# Fitting a minibinder to a helical patch ringed with arginines

How does a small protein cover a greasy surface that is surrounded by positive charge? This site on an anti-anti-sigma regulatory factor from Micromonospora sets leucine, methionine, valine and alanine among several arginines, mostly on helices. Nonpolar groups benefit from leaving water, while charges are costly to bury without a partner.

The target sequence: MSRMTCEVREGSPVTVVRLHGGLDLSSMRSVHRALDRCLVAQPDALVVDLGDVTVRDRLALSVFAAAARRAAGWPAVPFVLCAPPPEAASWLAESTAGRAVPVRRDVAEAARTAGAPPRPAYGPGWSP

The starting minibinder, 64 residues long: MKEKAVSGIKNLKKARYKTDKFTVLEVEEIDDDFRHLLLEYPDGTRGLGAAFYFKDEWTIYYNK

Co-folded model of the target and the binder:
């Protein structure tokens, strides 16, 4: 069982959180705490890179919906996911909880668009 | 995909919280604002849930 590591690069115009490892109920706490700390810091935008994440339990993906809900609260922080593995991409596309979360292909794309209003997760230009 | 959420929950007590979607059987406190749940659905089956607290309410995420 690989553990989850959360690598945070604070910066401007974006803070990037890169996640590595297995996402399941046991790793949700560390991801939740990392995202909460980043959001409390009120960055210009928060980008979460999922490119090295293995989804082991789909319920654990709710940590991103919860973070998006928190990020949308006043004062709002633009919140974007990038590079989701297939299970996460499916969840984001089809789940009521996940549809509002903006998705981009990689960190570079997410950083270029971080100042724009988030697109709804269920909008027509939604996929990678 | 069947992941869903219920929001607007003001008080998520240990056991006995009921909705038309499920009953909360057990609550495991992970952090002040994060809990794992055991849920029972109307058909009698059980599953796990995750609850997060934000702005005076809990939101429960579940797979059913």
């Amino acid at each position: 069982m690989s553990r989850m590591t959360c690598e945070v690069r604070e910066g401007s115009p974006v803070t990037v959180v890169r996640l590595h490892g297995g996402l399941d109920l046991s790793s949700m706490r560390s991801v939740h705490r990392a995202l909460d700390r980043c959001l409390v810091a009120q960055p210009d935008a928060l980008v979460v890179d999922l490119g090295d994440v293995t989804v082991r339990d789909r319920l654990a993906l709710s940590v991103f919906a919860a973070a998006a809900r928190r990020a949308a609260g006043w004062p709002a922080v633009p919140f974007v996911l990038c590079a989701p593995p297939p299970e996460a991409a499916s969840w984001l596309a089809e789940s009521t909880a996940g549809r509002a979360v903006p998705v981009r292909r990689d960190v570079a794309e997410a950083a270029r668009t971080a100042g724009a209003p988030p697109r709804p997760a269920y909008g027509p230009g939604w996929s990678p | 995909m069947k992941e869903k959420a219920v929001s607007g929950i003001k008080n998520l007590k240990k056991a006995r919280y009921k909705t038309d979607k499920f009953t909360v059987l057990e609550v495991e406190e992970i952090d002040d604002d994060f809990r794992h749940l055991l849920l029972e659905y109307p058909d009698g089956t059980r599953g796990l849930g995750a609850a997060f607290y934000f702005k005076d309410e809990w939101t429960i995420y579940y797979n059913k």

The binder meets the site with a row of strands and its N-terminal loop. Each step makes three changes to the running best, initially this starting design. All structures and binding effects here are computed, so however believable, they remain unmeasured predictions.

## Step 1: p.Asp33Asn, p.His36Phe, p.Tyr61Arg

What happens when one strand gains a phenylalanine and another an arginine? Binder Asp33 hydrogen-bonds to target His32, His36 rests on target Leu25, and Tyr61 covers target Ser62, Ala65 and Ala66.

The set is predicted to be severely damaging, with no reliable placement of the binder. Arginine may be a poor cover for small residues on an already positive helix.

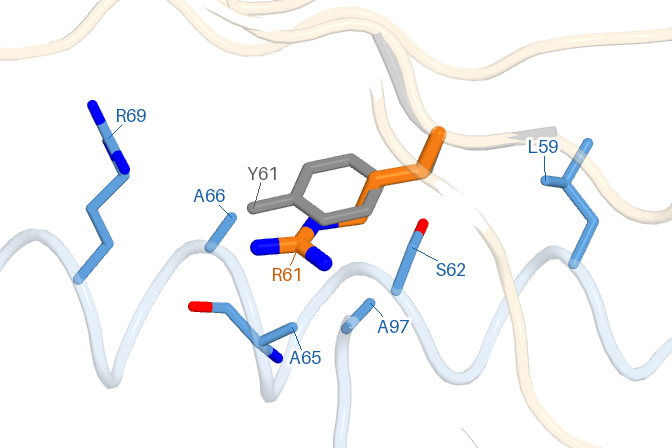
Here p.Tyr61Arg is overlaid on the earlier pose near target Ser62, Ala65 and Ala66, with the old side chain gray, the new one orange and target residues blue. Each close-up shows one of several predicted models, with close polar atoms joined by dashes; some don't hold up in repeat predictions, and the text doesn't count them.

## Step 2: p.Ala50Val, p.Phe54Ile, p.Glu57Arg

How do branched side chains and a charge reversal suit the strands? Binder Ala50 touches target Leu59, Phe54 lies against target Arg69, Arg70 and Gly73, and Glu57 pairs with that Arg69.

The changes are predicted to be tolerated, without a gain, and are not kept. Val50 adds target Met28, Ile54 retains both arginines, and Arg57 loses the salt bridge. Gains and losses may cancel.

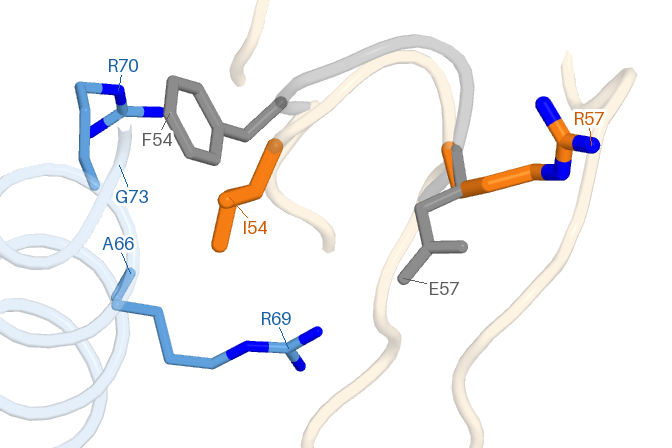
The changes p.Phe54Ile and p.Glu57Arg appear beside target Ala66, Arg69, Arg70 and Gly73.

## Step 3: p.Ala50Thr, p.Phe52Gln, p.Phe54Asn

Can the fourth strand turn polar? Between binder Ala50 and Phe54, Phe52 spans target Met28, His32, Ser62, Val63 and Ala66.

This variant comes out far behind in the prediction, and its position is uncertain. Polar groups probably give up water here without finding adequate replacement partners.

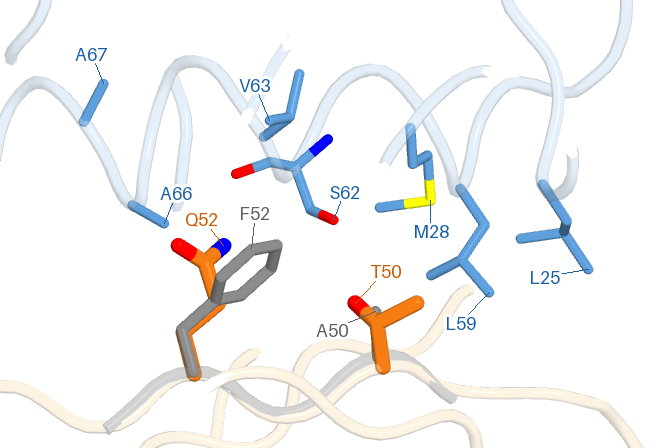
On the earlier pose, p.Phe52Gln and p.Ala50Thr are drawn with target Met28, Leu59 and Val63.

## Step 4: p.Asp31Asn, p.Leu48Lys, p.Phe52Asn

What about two amides and a lysine? Binder Asp31 forms salt bridges with target Arg29 and Arg33, Leu48 meets target Leu25, and Phe52 occupies the middle of the patch.

Binding is predicted to be much weaker, and no convincing complex emerges. Lost charge pairing and lost nonpolar cover could each be responsible.

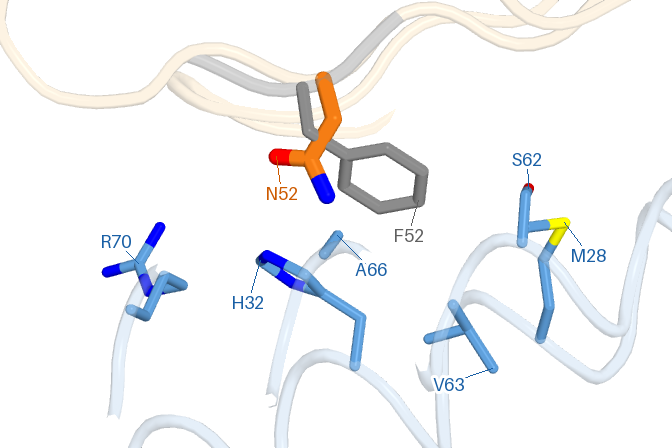
The p.Phe52Asn change is shown among target Met28, His32, Val63 and Ala66.

## Step 5: p.Asp33Gln, p.Gly49Asp, p.Asn63Ser

How do lightly engaged positions respond? Binder Gly49 and Asn63 only graze target Leu59, the latter also target Arg58, while Asp33 bonds to target His32.

The combination is predicted to be very harmful, leaving no trustworthy contacts to interpret. An aspartate replacing a strand glycine might disturb the fold or bring charge too near the leucine.

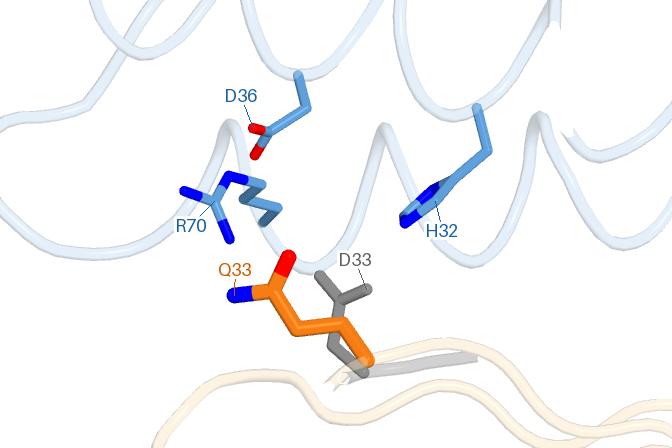
An overlay on the earlier pose shows p.Asp33Gln with target His32, Asp36 and Arg70.

## Step 6: p.Met1Tyr, p.Ala5Asn, p.Ala50Val

What does valine do alongside an altered N-terminus? Binder Met1 touches target Glu94, Ala5 has no steady partner, and Ala50 sits against target Leu59.

This design is predicted to bind more tightly and becomes the running best. Val50 again reaches target Met28, Asn5 brushes target Thr96 and Ala97, and Tyr1 makes no lasting contact. In this model, binder Glu3 pairs with target Arg58. Fuller nonpolar packing is a plausible cause, although the valine brought no net gain with its step 2 companions.

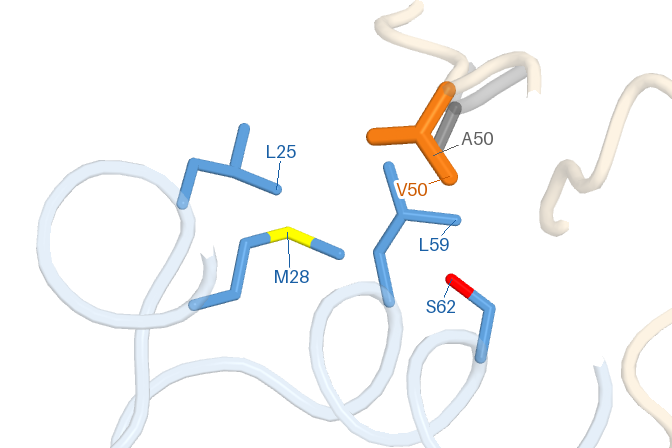
Target Leu25, Met28, Leu59 and Ser62 frame p.Ala50Val.

## Step 7: p.Lys2Arg, p.Asn5Ser, p.Tyr61Ser

Can a small hydroxyl side chain stand in for tyrosine? Binder Tyr61 now covers target Ser62, Ala65, Ala66 and Ala97. Lys2 skims target Glu94, and Asn5 target Thr96 and Ala97.

The variant falls far behind in the prediction. Ser61 merely grazes target Leu59, Arg2 and Ser5 hold nothing, and salt bridges to target Arg29 and Arg58 disappear. Serine is probably too short to replace the ring.

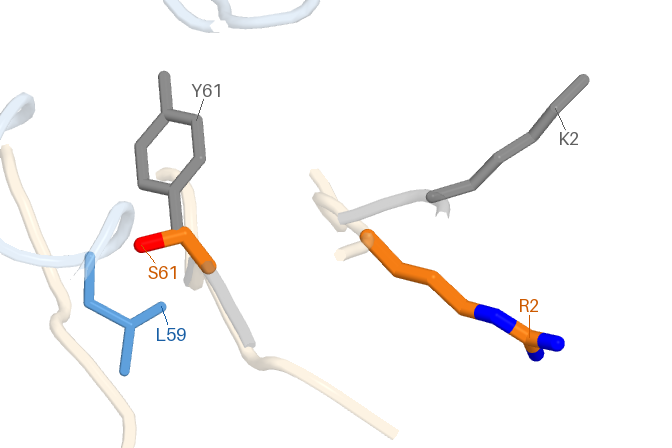
With the old binder laid onto the new pose, p.Tyr61Ser and p.Lys2Arg appear with target Leu59.

## Step 8: p.Glu3Gln, p.Ile30Thr, p.Asp33Ile

What follows from removing two loop acids? Binder Glu3 contacts target Arg58, Trp91, Ser95 and Thr96, and Asp33 bonds to target His32. On the second strand, Ile30 leans on target Arg29.

The design is predicted to bind more weakly. Gln3 trades its salt bridge for hydrogen bonds, Thr30 bonds to target Arg29, and Ile33 lies against target His32. Less negative charge may suit this basic surface poorly, but the contacts give no clear explanation.

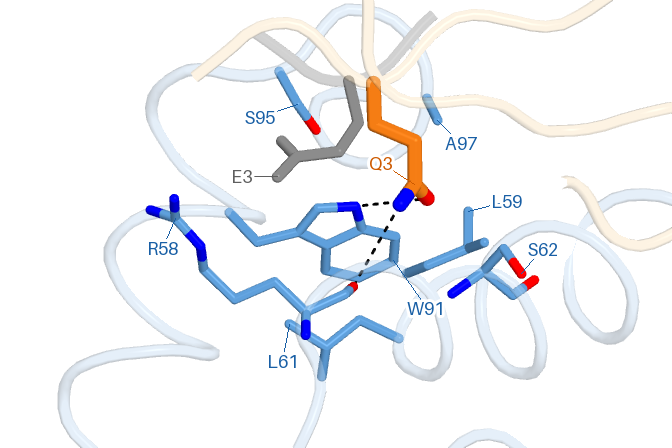
The p.Glu3Gln change is drawn with target Arg58, Ser62, Trp91 and Ala97.

## Step 9: p.Phe52Tyr, p.Lys55Arg, p.Tyr62Phe

How does a hydroxyl affect the central ring? Binder Phe52 contacts target Met28, His32, Val63 and Ala66. In the loops, Lys55 brushes target Gly73 and Trp74, and Tyr62 target Leu59.

The changes are predicted to be harmful. Tyr52 hydrogen-bonds to target Ser62 and the Val63 backbone but leaves Met28, while both loop contacts stay faint. The new bonds may not repay the lost nonpolar fit.

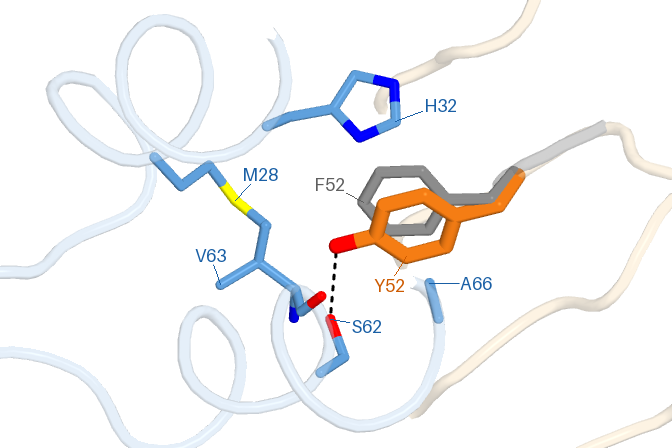
Target Met28, His32, Ser62, Val63 and Ala66 surround p.Phe52Tyr.

## Step 10: p.Lys2Leu, p.Ile30Tyr, p.Phe52Tyr

How does that tyrosine fare in different company? Binder Lys2 skims target Glu94, Ile30 meets target Arg29, and Phe52 holds its central contacts.

Much weaker binding is predicted. Leu2 and Tyr30 lie against their predecessors' partners, and Tyr52 again gives up target Met28. The repeat suggests a preference for phenylalanine, though the contacts do not explain the larger drop.

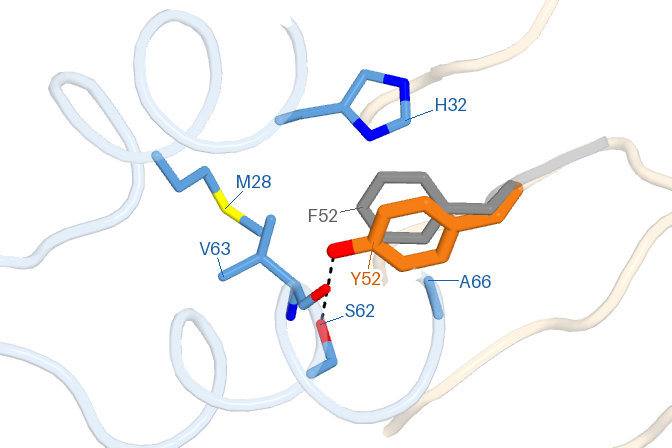
This variant's p.Phe52Tyr is shown near target Met28, Ser62 and Val63.

## Step 11: p.Ile30Asn, p.Asp33Ser, p.Tyr61Met

Does a flexible chain suit the fifth strand? Binder Tyr61 covers target Ser62 and three alanines, while Ile30 and Asp33 engage target Arg29 and His32.

The set is predicted to be strongly damaging. Met61 keeps only target Ser62, Asn30 scarcely reaches its arginine, and Ser33 preserves the hydrogen bond. Thinner packing at binder positions 30 and 61 is a likely cost.

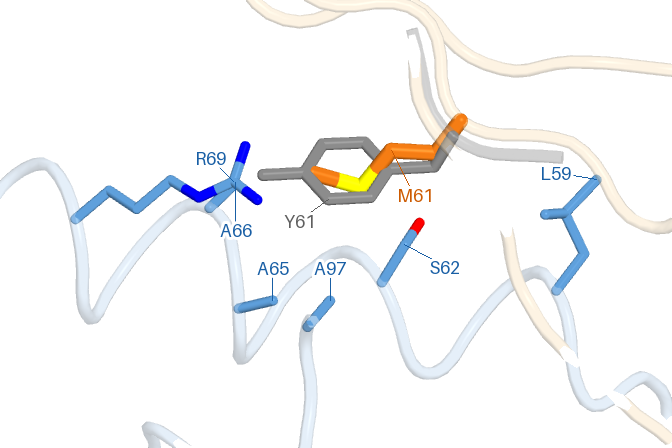
The p.Tyr61Met change appears with target Ser62, Ala65, Ala66 and Ala97.

## Step 12: p.Tyr1Met, p.His36Leu, p.Tyr62Phe

What do three less polar side chains bring? Binder Tyr1 has no steady partner, His36 touches target Leu25 and bonds to its backbone, and Tyr62 grazes target Leu59.

The prediction is about level, so the running best stands. Met1 settles among target Leu59, Ser62, Trp91 and Ala97, Phe62 stays peripheral, and the hold on target Leu25 loosens. One region may compensate for the other.

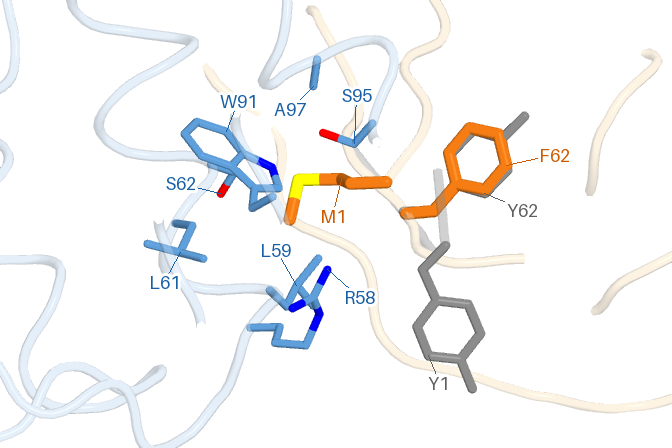
The old binder is laid onto the new pose to show p.Tyr1Met and p.Tyr62Phe with target Leu59, Trp91 and Ala97.

## Step 13: p.Lys2Arg, p.Glu57Lys, p.Tyr61Leu

What if the fifth strand carries lysine and leucine? Binder Glu57 pairs with target Arg69, Tyr61 covers the alanine patch, and Lys2 lightly touches target Glu94.

This design comes out far behind in the prediction, without a dependable binding arrangement. Since step 2 tolerated a positive residue at binder position 57, losing the tyrosine is the stronger suspect.

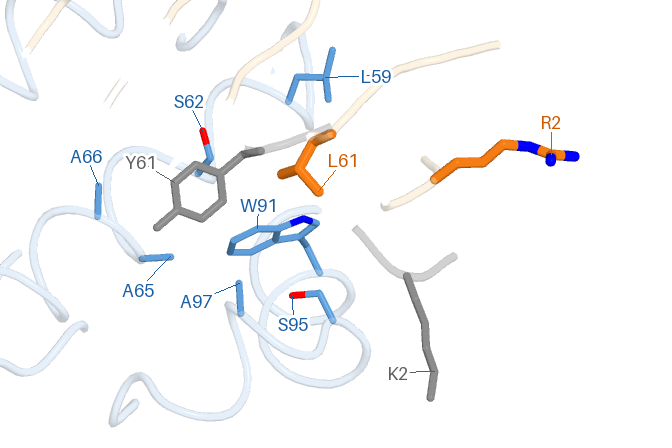
The changes p.Tyr61Leu and p.Lys2Arg are drawn with target Ser62, Ala65 and Trp91.

## Step 14: p.Lys2Leu, p.Glu3Ala, p.Phe54Lys

How does a greasier N-terminus combine with a strand lysine? Binder Lys2 skims target Glu94, Glu3 pairs with target Arg58, and Phe54 rests along target Arg69 and Arg70.

The result is predicted to be highly damaging, and the binder's placement is unresolved. Lysine facing two arginines may be repelled where a ring could lie flat.

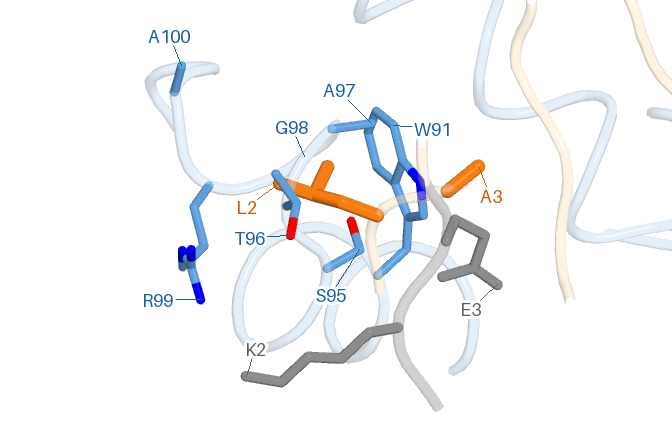
Overlaid on the earlier pose, p.Glu3Ala and p.Lys2Leu appear near target Trp91, Ser95 and Thr96.

## Step 15: p.Tyr1Met, p.Lys2Glu, p.Glu3Ser

What if only the tip of the chain changes? Binder Tyr1 is unengaged, Lys2 brushes target Glu94, and Glu3 contacts target Arg58, Trp91, Ser95 and Thr96.

The changes are predicted to be harmless but no improvement, and are set aside. Met1 nestles against target Leu59, Ser62, Trp91 and Ala97, Glu2 grazes target Thr96, and Ser3 lets go. Methionine packing may substitute for the glutamate's contacts.

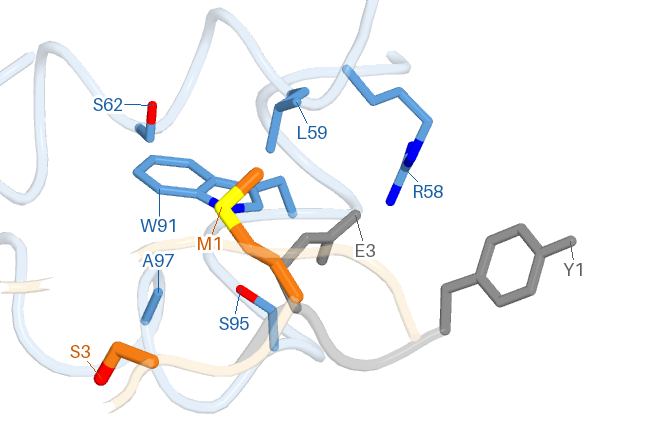
Target Arg58, Trp91 and Ala97 accompany p.Tyr1Met and p.Glu3Ser, with the old binder laid onto the new pose.

## Step 16: p.Glu3Asp, p.Phe54Trp, p.Tyr61Ile

How does reshaping three contacts play out? Binder Glu3 reaches target Arg58, Phe54 lies along target Arg69 and Arg70, and Tyr61 spans the alanine patch.

The variant is predicted to bind far more weakly, with no credible docked structure. Isoleucine may lack tyrosine's breadth, although the shorter acid or bulkier tryptophan could contribute.

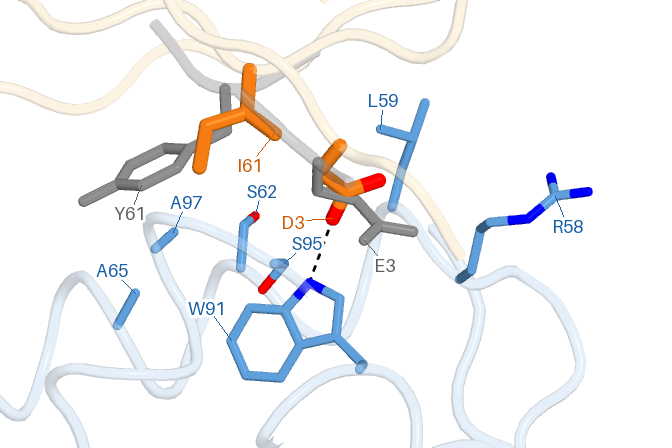
The changes p.Glu3Asp and p.Tyr61Ile are shown with target Arg58, Ser62, Ala65 and Trp91.

## Step 17: p.Asn5Phe, p.Val50Met, p.Asn63Val

What does extra nonpolar bulk do? Binder Val50 touches target Met28 and Leu59. Asn5 skims target Thr96 and Ala97, and Asn63 target Arg58 and Leu59.

The design comes out behind in the prediction. Phe5 sits more fully on its partners, and binder Val63 stays marginal. Met50 reaches target Leu25, which loses its hydrogen bond from binder His36 and its contact with binder Leu48. The longer chain may crowd these neighbors.

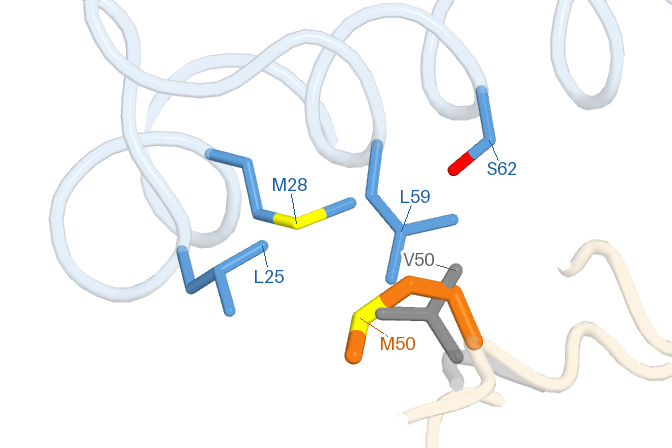
Target Leu25, Met28, Leu59 and Ser62 are drawn around p.Val50Met.

## Step 18: p.Tyr1Met, p.Lys4Asp, p.Ser7Thr

What comes of changing three nearly idle loop positions? Binder Tyr1 and Lys4 have no steady partners, and Ser7 only brushes target Arg69.

The set is predicted to be advantageous and is kept. Asp4 hydrogen-bonds to the backbone of target Thr96 and Ala97, Met1 touches target Thr96 and Arg99, and Thr7 remains marginal. The backbone of binder Lys2 also bonds to target Thr96, while Glu3 loses its salt bridge. Aspartate may anchor the loop and suit the positive surroundings, though its effect is not isolated.

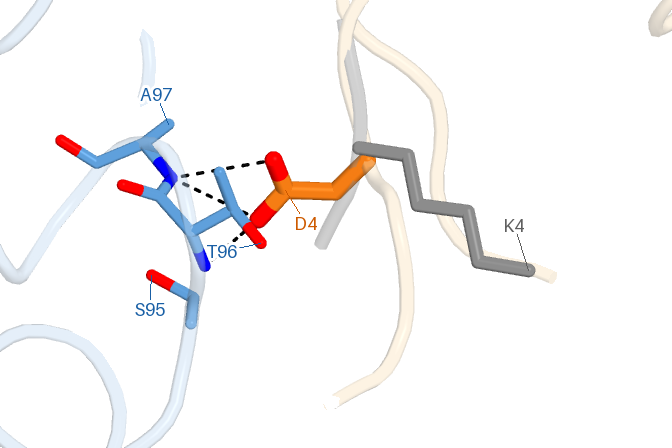
The p.Lys4Asp change appears beside target Ser95, Thr96 and Ala97.

## The resulting design

The step 18 design is the overall best, far ahead of the start in the prediction. It carries p.Lys4Asp, p.Ala5Asn, p.Ser7Thr and p.Ala50Val, with Met1 restored.

Its sequence: MKEDNVTGIKNLKKARYKTDKFTVLEVEEIDDDFRHLLLEYPDGTRGLGVAFYFKDEWTIYYNK

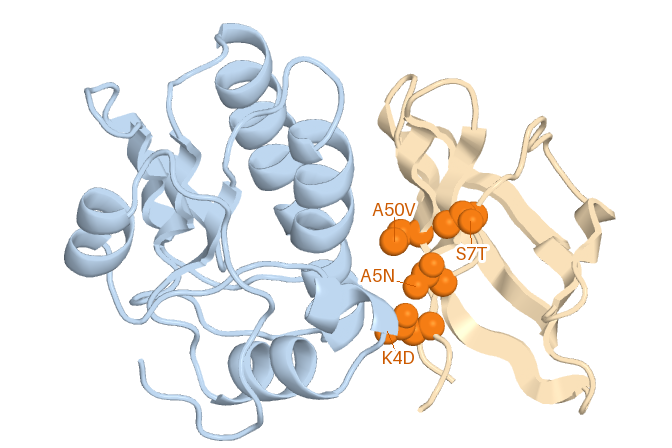
The whole final complex shows the target in pale blue, the binder in pale orange and side chains that differ from the start as orange spheres.

## What this target wants

The predictions favor an aromatic center, with binder Phe52 against target Met28, His32, Val63 and Ala66, and binder Tyr61 over target Ser62, Ala65 and Ala97. Every variant replacing either ring is predicted to bind more weakly, though always with other changes present. Beside them, the favored design has a compact Val50 on target Met28 and Leu59, leaving room for binder His36 and Leu48 on target Leu25.

At the rim, it lays binder Ile30 and Phe54 along target arginines, pairs Asp31 with target Arg29 and Arg33, and bonds Asp33 to target His32. The salt bridges from binder Glu3 and Glu57 appear replaceable. The N-terminal loop accepts several arrangements, and the best predicted one has Asp4 holding the backbone of target Thr96 and Ala97.

The predictions argue against polar side chains on the fourth strand's contact face, a long chain at binder position 50, an added hydroxyl at 52, and small, aliphatic or positive substitutes for Tyr61.